A nanobody against a RusA family endodeoxyribonuclease

The target was a RusA family crossover junction endodeoxyribonuclease from Mycobacteriales, possibly a single domain of the protein. Enzymes of this family cut four-way DNA junctions.

Target sequence: MAAFAAMAGRPIFTGAIDVTLNFVLPRPKSTPKTRTPAATKRPDLDKLERACLDALTNVVFGDDSQVISLTGYKRIAQIGETAGVHIQIEADA

The binder was a nanobody of 118 residues, with this starting sequence: QVQLVESGGGLVQAGGSLRLSCAASRSMSNILKIGWYRQAPGKQRELVADITNYGETRYADSVKGRFTIARDNAKNTAYLQMNSLKPEDTAVYYCNALEYDGSLYLLWGQGTQVTVSS

Here is the predicted structure of the unmutated complex.
Amino acid sequence: MAAFAAMAGRPIFTGAIDVTLNFVLPRPKSTPKTRTPAATKRPDLDKLERACLDALTNVVFGDDSQVISLTGYKRIAQIGETAGVHIQIEADA
Amino acid sequence: QVQLVESGGGLVQAGGSLRLSCAASRSMSNILKIGWYRQAPGKQRELVADITNYGETRYADSVKGRFTIARDNAKNTAYLQMNSLKPEDTAVYYCNALEYDGSLYLLWGQGTQVTVSS
């Protein structure tokens, strides 16, 4: 994964990019205390991906049309694990 | 990773105002974008407003002219001023931040309820 730098006033990537998104979803209250089930309920992975790309726009890249490869995974957070999305972005030469 | 704590939600009459706060657990210098999404029962979560580390703002069309987002880096807090509230603004409001601290993370708060009575 290429390292990111905070870039005041402009997007970091101007060309084609490959994006990998690892969604760690909050545990539902009904989830067993001793096991972590697969994330087979809403929200749908494709909706999560759209929301994430929107959040990256005008910060990391200028237009989501620059994304030529998108790989997404979703899972339920382990007990004690912070929910969130880990994002990897690389220039596609 | 930064942790986000929302506050300022509650019950308010239509036409009233609320100010939401999102306090970050550490310096906002690493937060590239911070803002709010909302989700009403039976609806999808939607962007309300966000602000980048260089001051660019976005607003949902439904809130333009009524809501104002700001960030106060000295206080590690983002604010959403909500004026002229309508019953359709009733939702759980979630703070959201894009953080870079060697890795890039998109993080959410736990949510605060806003209820606007007619």
């Amino acid at each position: 994964m290429a390292a990111f730098a905070a870039m005041a006033g402009r997007p970091i990537f101007t060309g084609a990019i490959d994006v990998t998104l690892n969604f760690v979803l909050p545990r539902p209250k009904s989830t067993p205390k001793t096991r972590t089930p697969a994330a087979t309920k809403r929200p749908d992975l494709d909706k999560l991906e759209r929301a994430c790309l929107d959040a990256l726009t005008n910060v990391v890249f200028g237009d989501d049309s620059q994304v030529i490869s998108l790989t997404g995974y979703k899972r339920i957070a382990q007990i004690g694990e912070t929910a969130g999305v880990h994002i990897q972005i690389e220039a596609d030469a | 990773q930064v942790q986000l704590v929302e506050s300022g939600g509650g019950l308010v009459q239509a036409g009233g105002s609320l100010r939401l706060s999102c306090a970050a657990s550490r310096s906002m210098s690493n937060i590239l974008k911070i803002g709010w999404y909302r989700q009403a029962p039976g609806k999808q979560r939607e962007l309300v407003a966000d602000i980048t580390n260089y001051g660019e703002t976005r607003y949902a069309d439904s809130v333009k002219g009524r809501f104002t987002i700001a960030r106060d880096n000295a206080k590690n807090t983002a604010y959403l001023q909500m004026n002229s509230l309508k019953p359709e603004d009733t939702a759980v409001y979630y703070c959201n931040a894009l953080e870079y601290d060697g890795s890039l993370y998109l993080l959410w708060g736990q949510g605060t309820q806003v209820t606007v009575s007619s």

The site combined a helical stretch of the target bearing C52, A55 and L56, a following loop bearing N58 and V59, and a strand running through V85, H86 and I87. Positions are numbered sequentially along each chain, not by an antibody scheme. All structures and binding changes described here were computed from modelled interfaces, and none was measured. Each step made one edit to the best design so far and was judged against it.

The first step changed T to D at position 52, in the binder's CDR2, where the threonine grazed target V59. The edit left predicted affinity about unchanged. The aspartate made no steady contact, and binder Y54 lost its hydrogen bond to the backbone of target N58, which suggested that neither interaction counted for much. The starting design was kept.

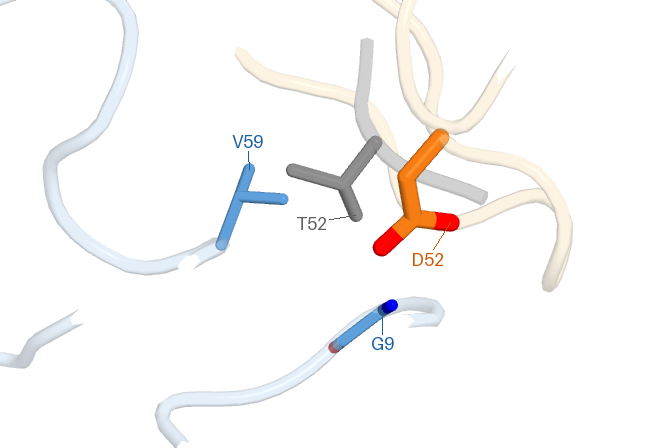
T to D at position 52 near target G9 and V59, with the old side chain in gray, the new one in orange and target residues in blue. Dashes in these pictures mark polar contacts in a single prediction; the text goes by what most predictions agree on, which may be fewer bonds.

Next came L to Q at position 104, in CDR3. The leucine packed against target F4 and I87 and shared a backbone hydrogen bond with I87. The prediction was a loss of binding, and the edit was dropped. The variant could not be placed on the target with confidence. Glutamine can form the same backbone bond, so the likely fault was a polar amide among nonpolar neighbours.

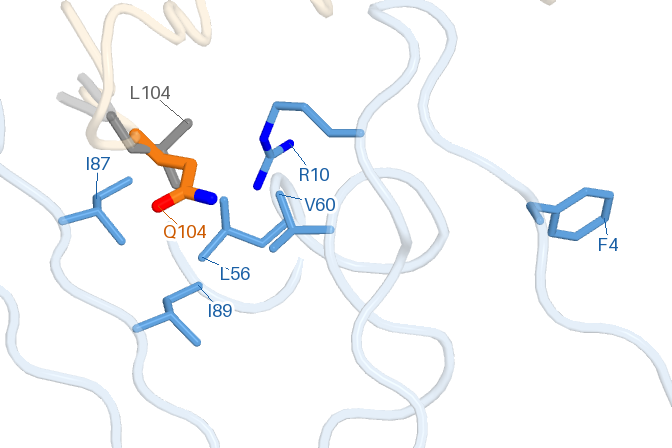
L to Q at position 104, with target F4, L56, V60, I87 and I89.

Another CDR3 leucine, which rested on target L56 and V59, was edited by L to T at position 98. Carrying threonine, the binder was predicted to bind worse, so leucine stayed. No reliable pose emerged. A shorter side chain with a hydroxyl probably covered this hydrophobic patch poorly.

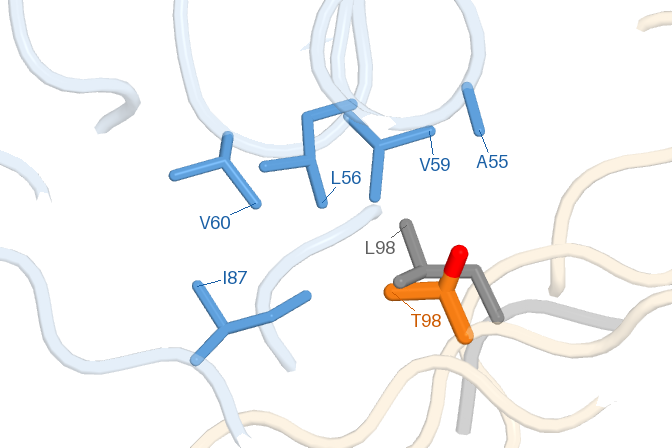
L to T at position 98, with target A55, L56, V59, V60 and I87.

The edit S to I at position 103 replaced a CDR3 serine that only brushed target H86. Modelled affinity fell, and the serine was retained. The binding arrangement was uncertain, but a branched hydrocarbon may have been a poor neighbour for the polar histidine ring.

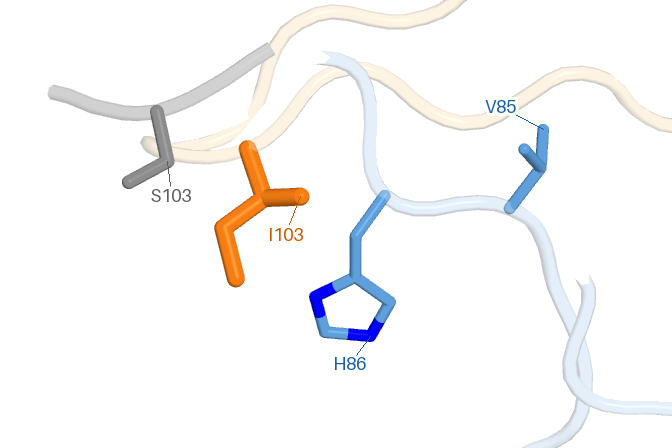
S to I at position 103, with target V85 and H86.

In CDR1, L to N at position 32 replaced a leucine lying against target V59. The computed result was a regression, and the edit was discarded. The model found no convincing placement. Asparagine is close to leucine in size but polar, so the valine probably needed a nonpolar partner.

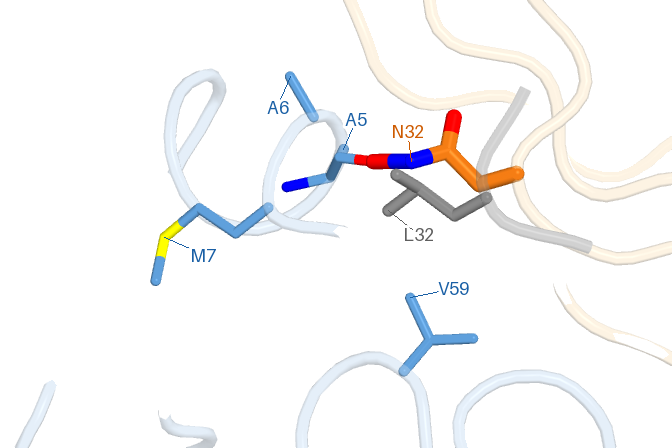
L to N at position 32, with target A5, A6, M7 and V59.

The serine at the edge of target H86 was edited again, by S to E at position 103. Predicted affinity was raised, and this variant became the best design so far. The glutamate packed against H86 and formed a hydrogen bond with it. A carboxylate can accept a hydrogen bond from histidine and attract any positive charge on the ring, which may explain why it suited a place where isoleucine did not.

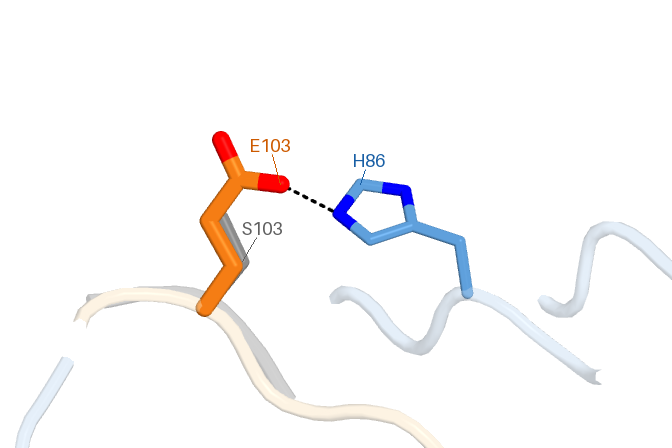
S to E at position 103, with target H86.

With E103 in place, L to W at position 104 altered the leucine that packed on target I87 and bonded to its backbone. The edit lowered expected affinity and was not kept. No dependable pose was obtained. Tryptophan is hydrophobic but may have been too bulky to sit there without disturbing the backbone pairing. Taken with glutamine, it suggested that both size and polarity mattered.

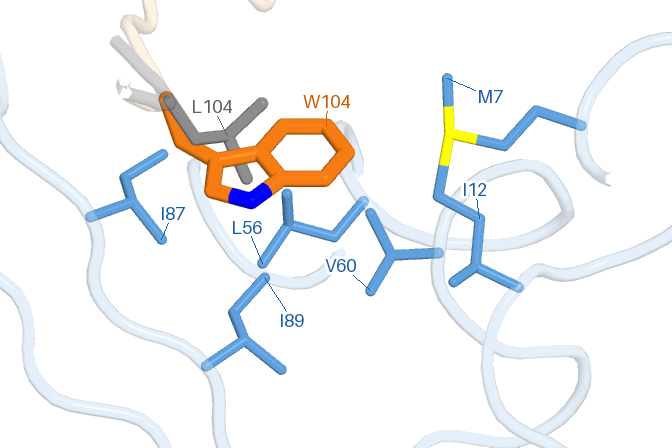
L to W at position 104, with target M7, I12, L56, V60, I87 and I89.

In CDR2, E to H at position 56 replaced a glutamate in marginal contact with target N58. The prediction was a large loss, and the glutamate stayed. The variant had no trustworthy pose, and the slight original contact did not explain so great an effect.

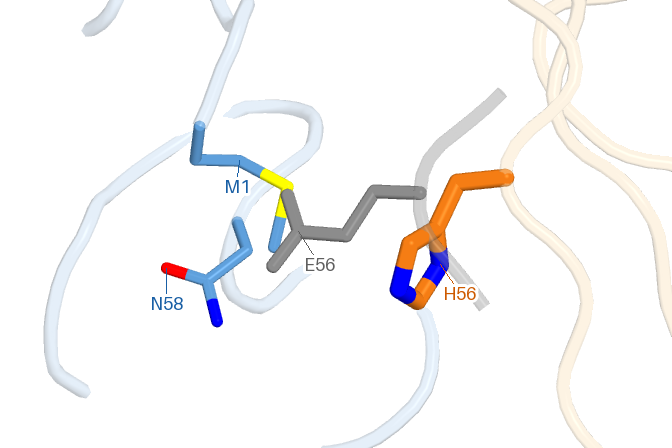
E to H at position 56, with target M1 and N58.

The next step was L to M at position 106, in CDR3. This leucine packed against target C52, A55 and V85 and shared a backbone hydrogen bond with V85. With methionine, the binder was predicted to bind better, and the edit was carried forward. The backbone bond and the packing on A55 and V85 remained, while the C52 contact disappeared. The gain therefore did not come from new partners; perhaps the flexible, unbranched chain fitted more easily between helix and strand.

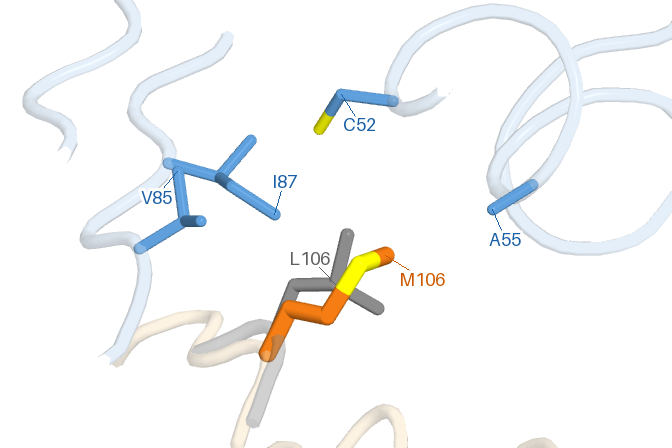
L to M at position 106, with target C52, A55, V85 and I87.

That methionine, lying on target A55 and V85, was then replaced by M to I at position 106. Computed affinity fell sharply, so methionine was retained. The complex could not be modelled with confidence. Leucine, methionine and isoleucine are similar in size and all nonpolar, which pointed to shape as the cause: only isoleucine branches at the carbon next to the backbone, where there may have been little room.

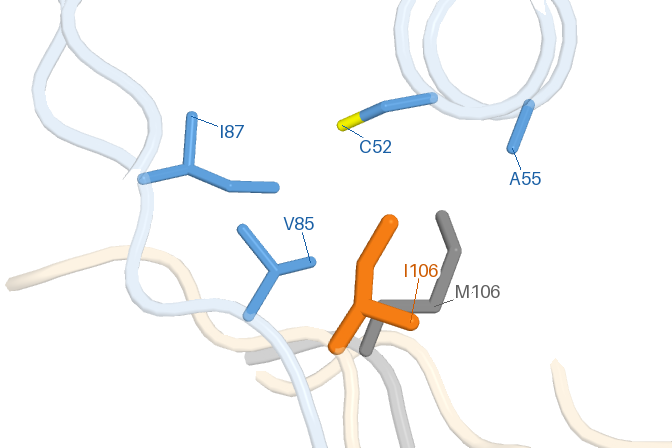
M to I at position 106, with target C52, A55, V85 and I87.

Its neighbour was edited by Y to W at position 105, where the binder's tyrosine packed against target H86. The modelled outcome was an improvement, and W105 joined E103 and M106 in the best design so far. The tryptophan kept the H86 contact and extended over target G84 and V85. Glycine has no side chain, so it probably left a flat stretch of strand that the larger ring could cover.

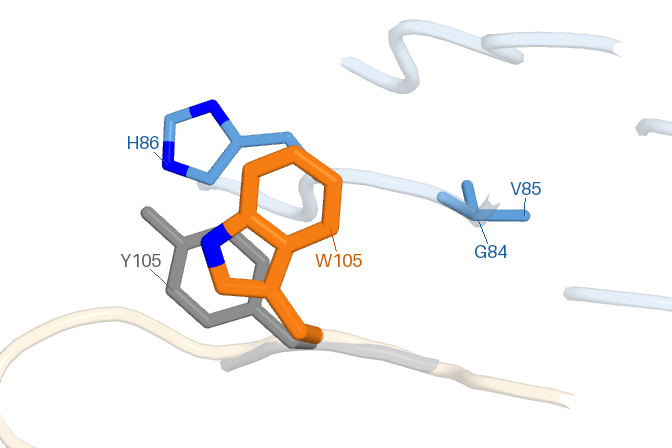
Y to W at position 105, with target G84, V85 and H86.

The edit L to M at position 98 returned to the leucine on target L56 and V59. Predicted affinity was neither raised nor lowered to any clear degree, and leucine stayed. Methionine preserved both contacts and added target A55. Unlike threonine, it apparently had the reach and nonpolar character to cover the patch, though the extra contact brought no evident benefit.

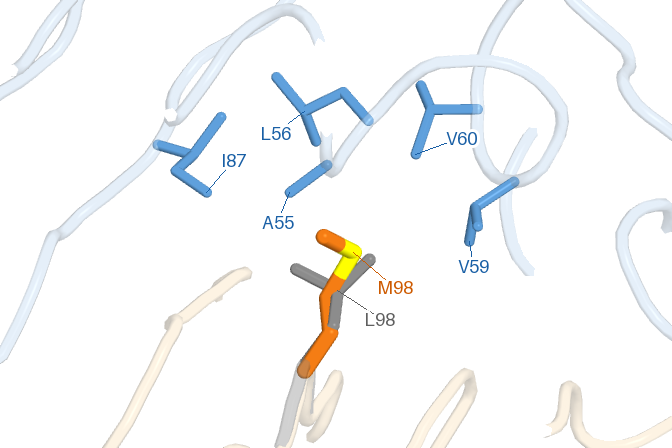
L to M at position 98, with target A55, L56, V59, V60 and I87.

In CDR2, Y to N at position 54 removed a tyrosine that hydrogen-bonded to the backbone of target N58. This kept expected affinity about the same and was not adopted. The asparagine had no steady contact with the target. As in the first step, losing the bond cost little, perhaps because water could satisfy the same groups.

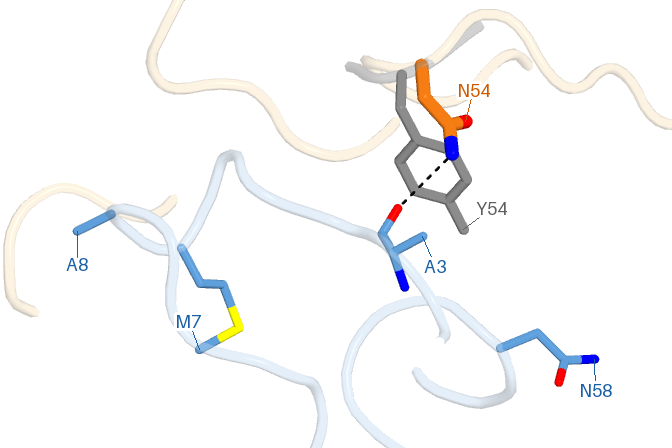
Y to N at position 54, with target A3, M7, A8 and N58.

Then came Y to L at position 100, in CDR3. The tyrosine had packed against target F4 in the starting design but by now had no consistent partner. The prediction was essentially no change, and tyrosine was kept. Leucine did pack against F4, so that contact seemed to contribute little.

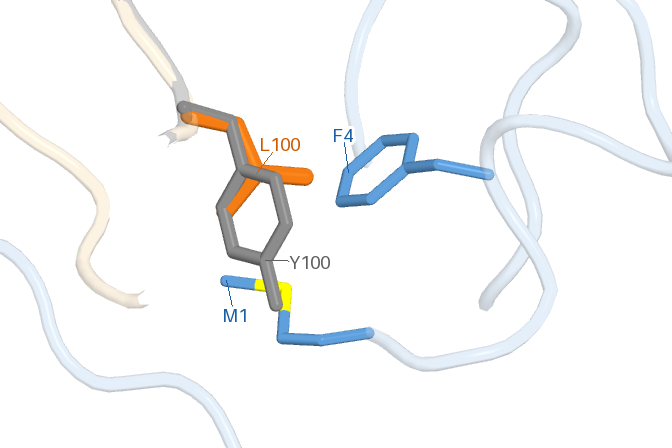
Y to L at position 100, with target M1 and F4.

The edit E to L at position 56 replaced the CDR2 glutamate, which at this stage made no steady contact. Carrying it, the binder was predicted to bind much like the best design so far, which stood. The leucine also lacked a partner, although binder L32 gained contact with target M7. Since the negative charge could be spared here, its removal alone was unlikely to explain the earlier histidine result.

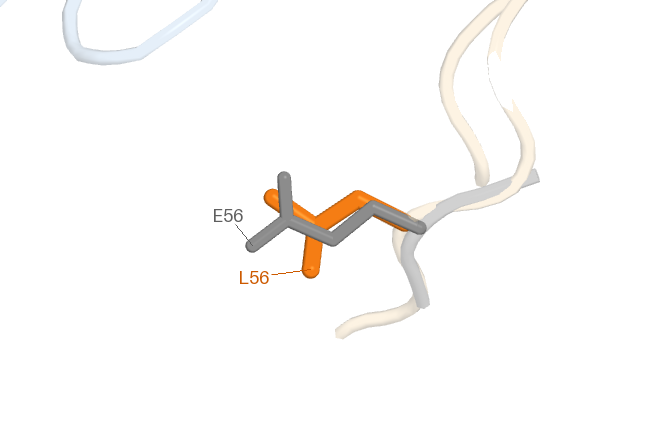
E to L at position 56, with no target residue near enough to be drawn.

Nearby, R to P at position 58 replaced a binder arginine that skimmed target D54. Modelled affinity stayed about level, and the edit was set aside. Proline made no lasting contact. Although arginine and aspartate carry opposite charges, this pair was probably too loosely associated to matter.

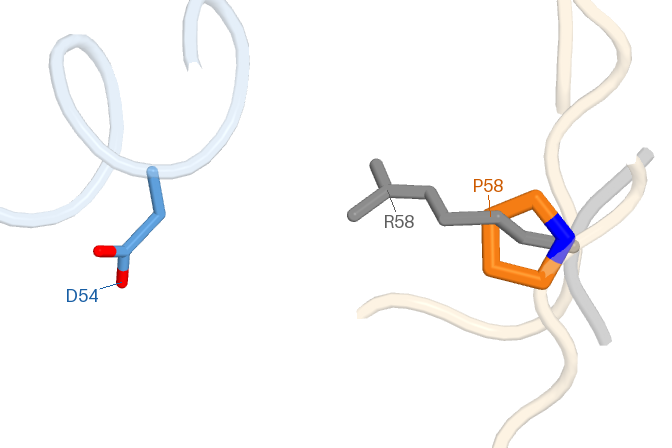
R to P at position 58, with target D54.

The leucine covering target L56 and V59 was next edited by L to R at position 98. The computed result was a severe regression, and leucine was retained. No credible pose was found. Because the long methionine had been tolerated, the likelier cause was the cost of burying a charged group against hydrophobic residues.

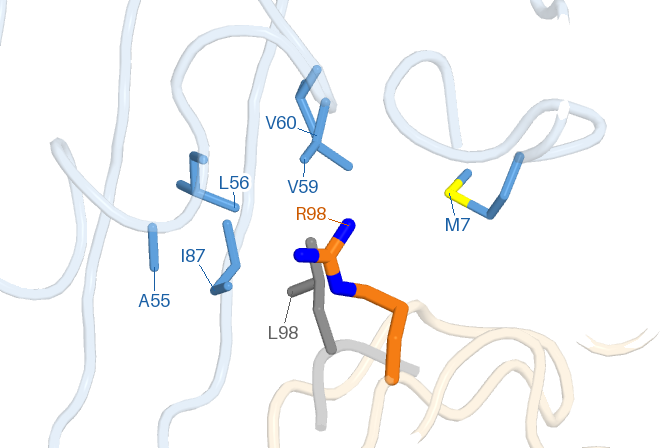
L to R at position 98, with target M7, A55, L56, V59, V60 and I87.

The edit E to D at position 103 shortened the side chain that hydrogen-bonded to target H86. Predicted affinity was neither clearly raised nor lowered, and glutamate stayed. Aspartate packed against H86 without the hydrogen bond. This suggested that an acidic group near the histidine mattered more than that particular bond.

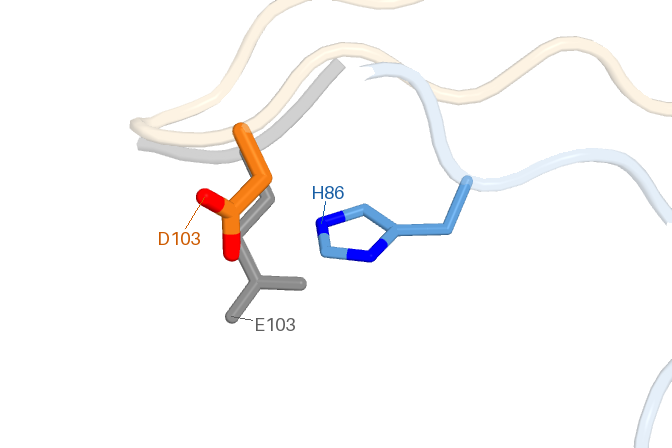
E to D at position 103, with target H86.

The edit W to T at position 105 removed the ring spread over target G84, V85 and H86. It greatly lowered predicted affinity and was rejected. Threonine made only glancing contact with target V85, H86 and I87, while binder L32 picked up target A6. The order of tryptophan, tyrosine and threonine was consistent with a need for broad aromatic cover of the strand.

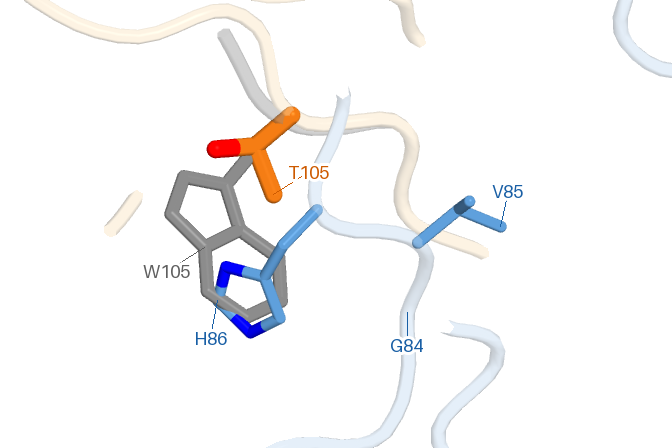
W to T at position 105, with target G84, V85 and H86.

The best design overall carried three edits, all in CDR3: S to E at position 103, Y to W at position 105 and L to M at position 106. It was predicted to bind far better than the starting design, with moderate confidence in the modelled interface.

Final sequence: QVQLVESGGGLVQAGGSLRLSCAASRSMSNILKIGWYRQAPGKQRELVADITNYGETRYADSVKGRFTIARDNAKNTAYLQMNSLKPEDTAVYYCNALEYDGELWMLWGQGTQVTVSS

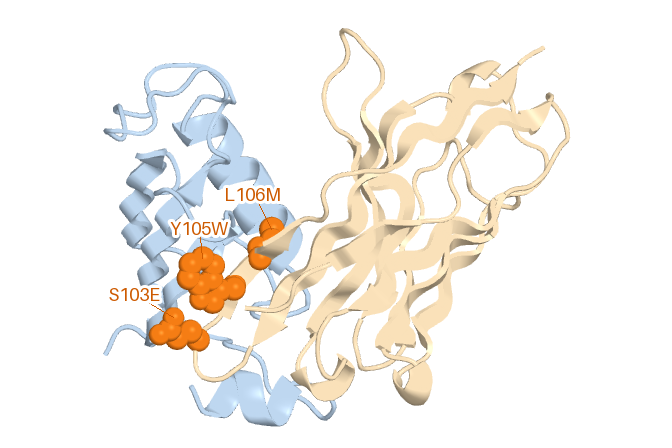
The final complex, with the target in pale blue, the binder in pale orange and the side chains that differ from the start as orange spheres.

The predictions favored a binder that paired its CDR3 backbone with the target strand, position 104 with I87 and position 106 with V85. Along this segment they preferred an acidic residue at 103 beside target H86, leucine at 104, tryptophan at 105 across target G84 to H86, and methionine at 106 against target A55 and V85. They also favored nonpolar cover of the adjoining patch, with leucine or methionine at 98 on target L56 and V59, and leucine at 32 on V59. Binder K33 bonded to the backbone of target A55 and binder W108 packed on target V85, but neither was varied.

The predictions disfavored polar or charged side chains at binder positions 32, 98 and 104, tryptophan at 104, isoleucine at 103 or 106, and a small residue such as threonine at 105. Positions 52, 54, 56, 58 and 100 accepted substitutions without gain, apart from the large and unexplained loss with histidine at 56.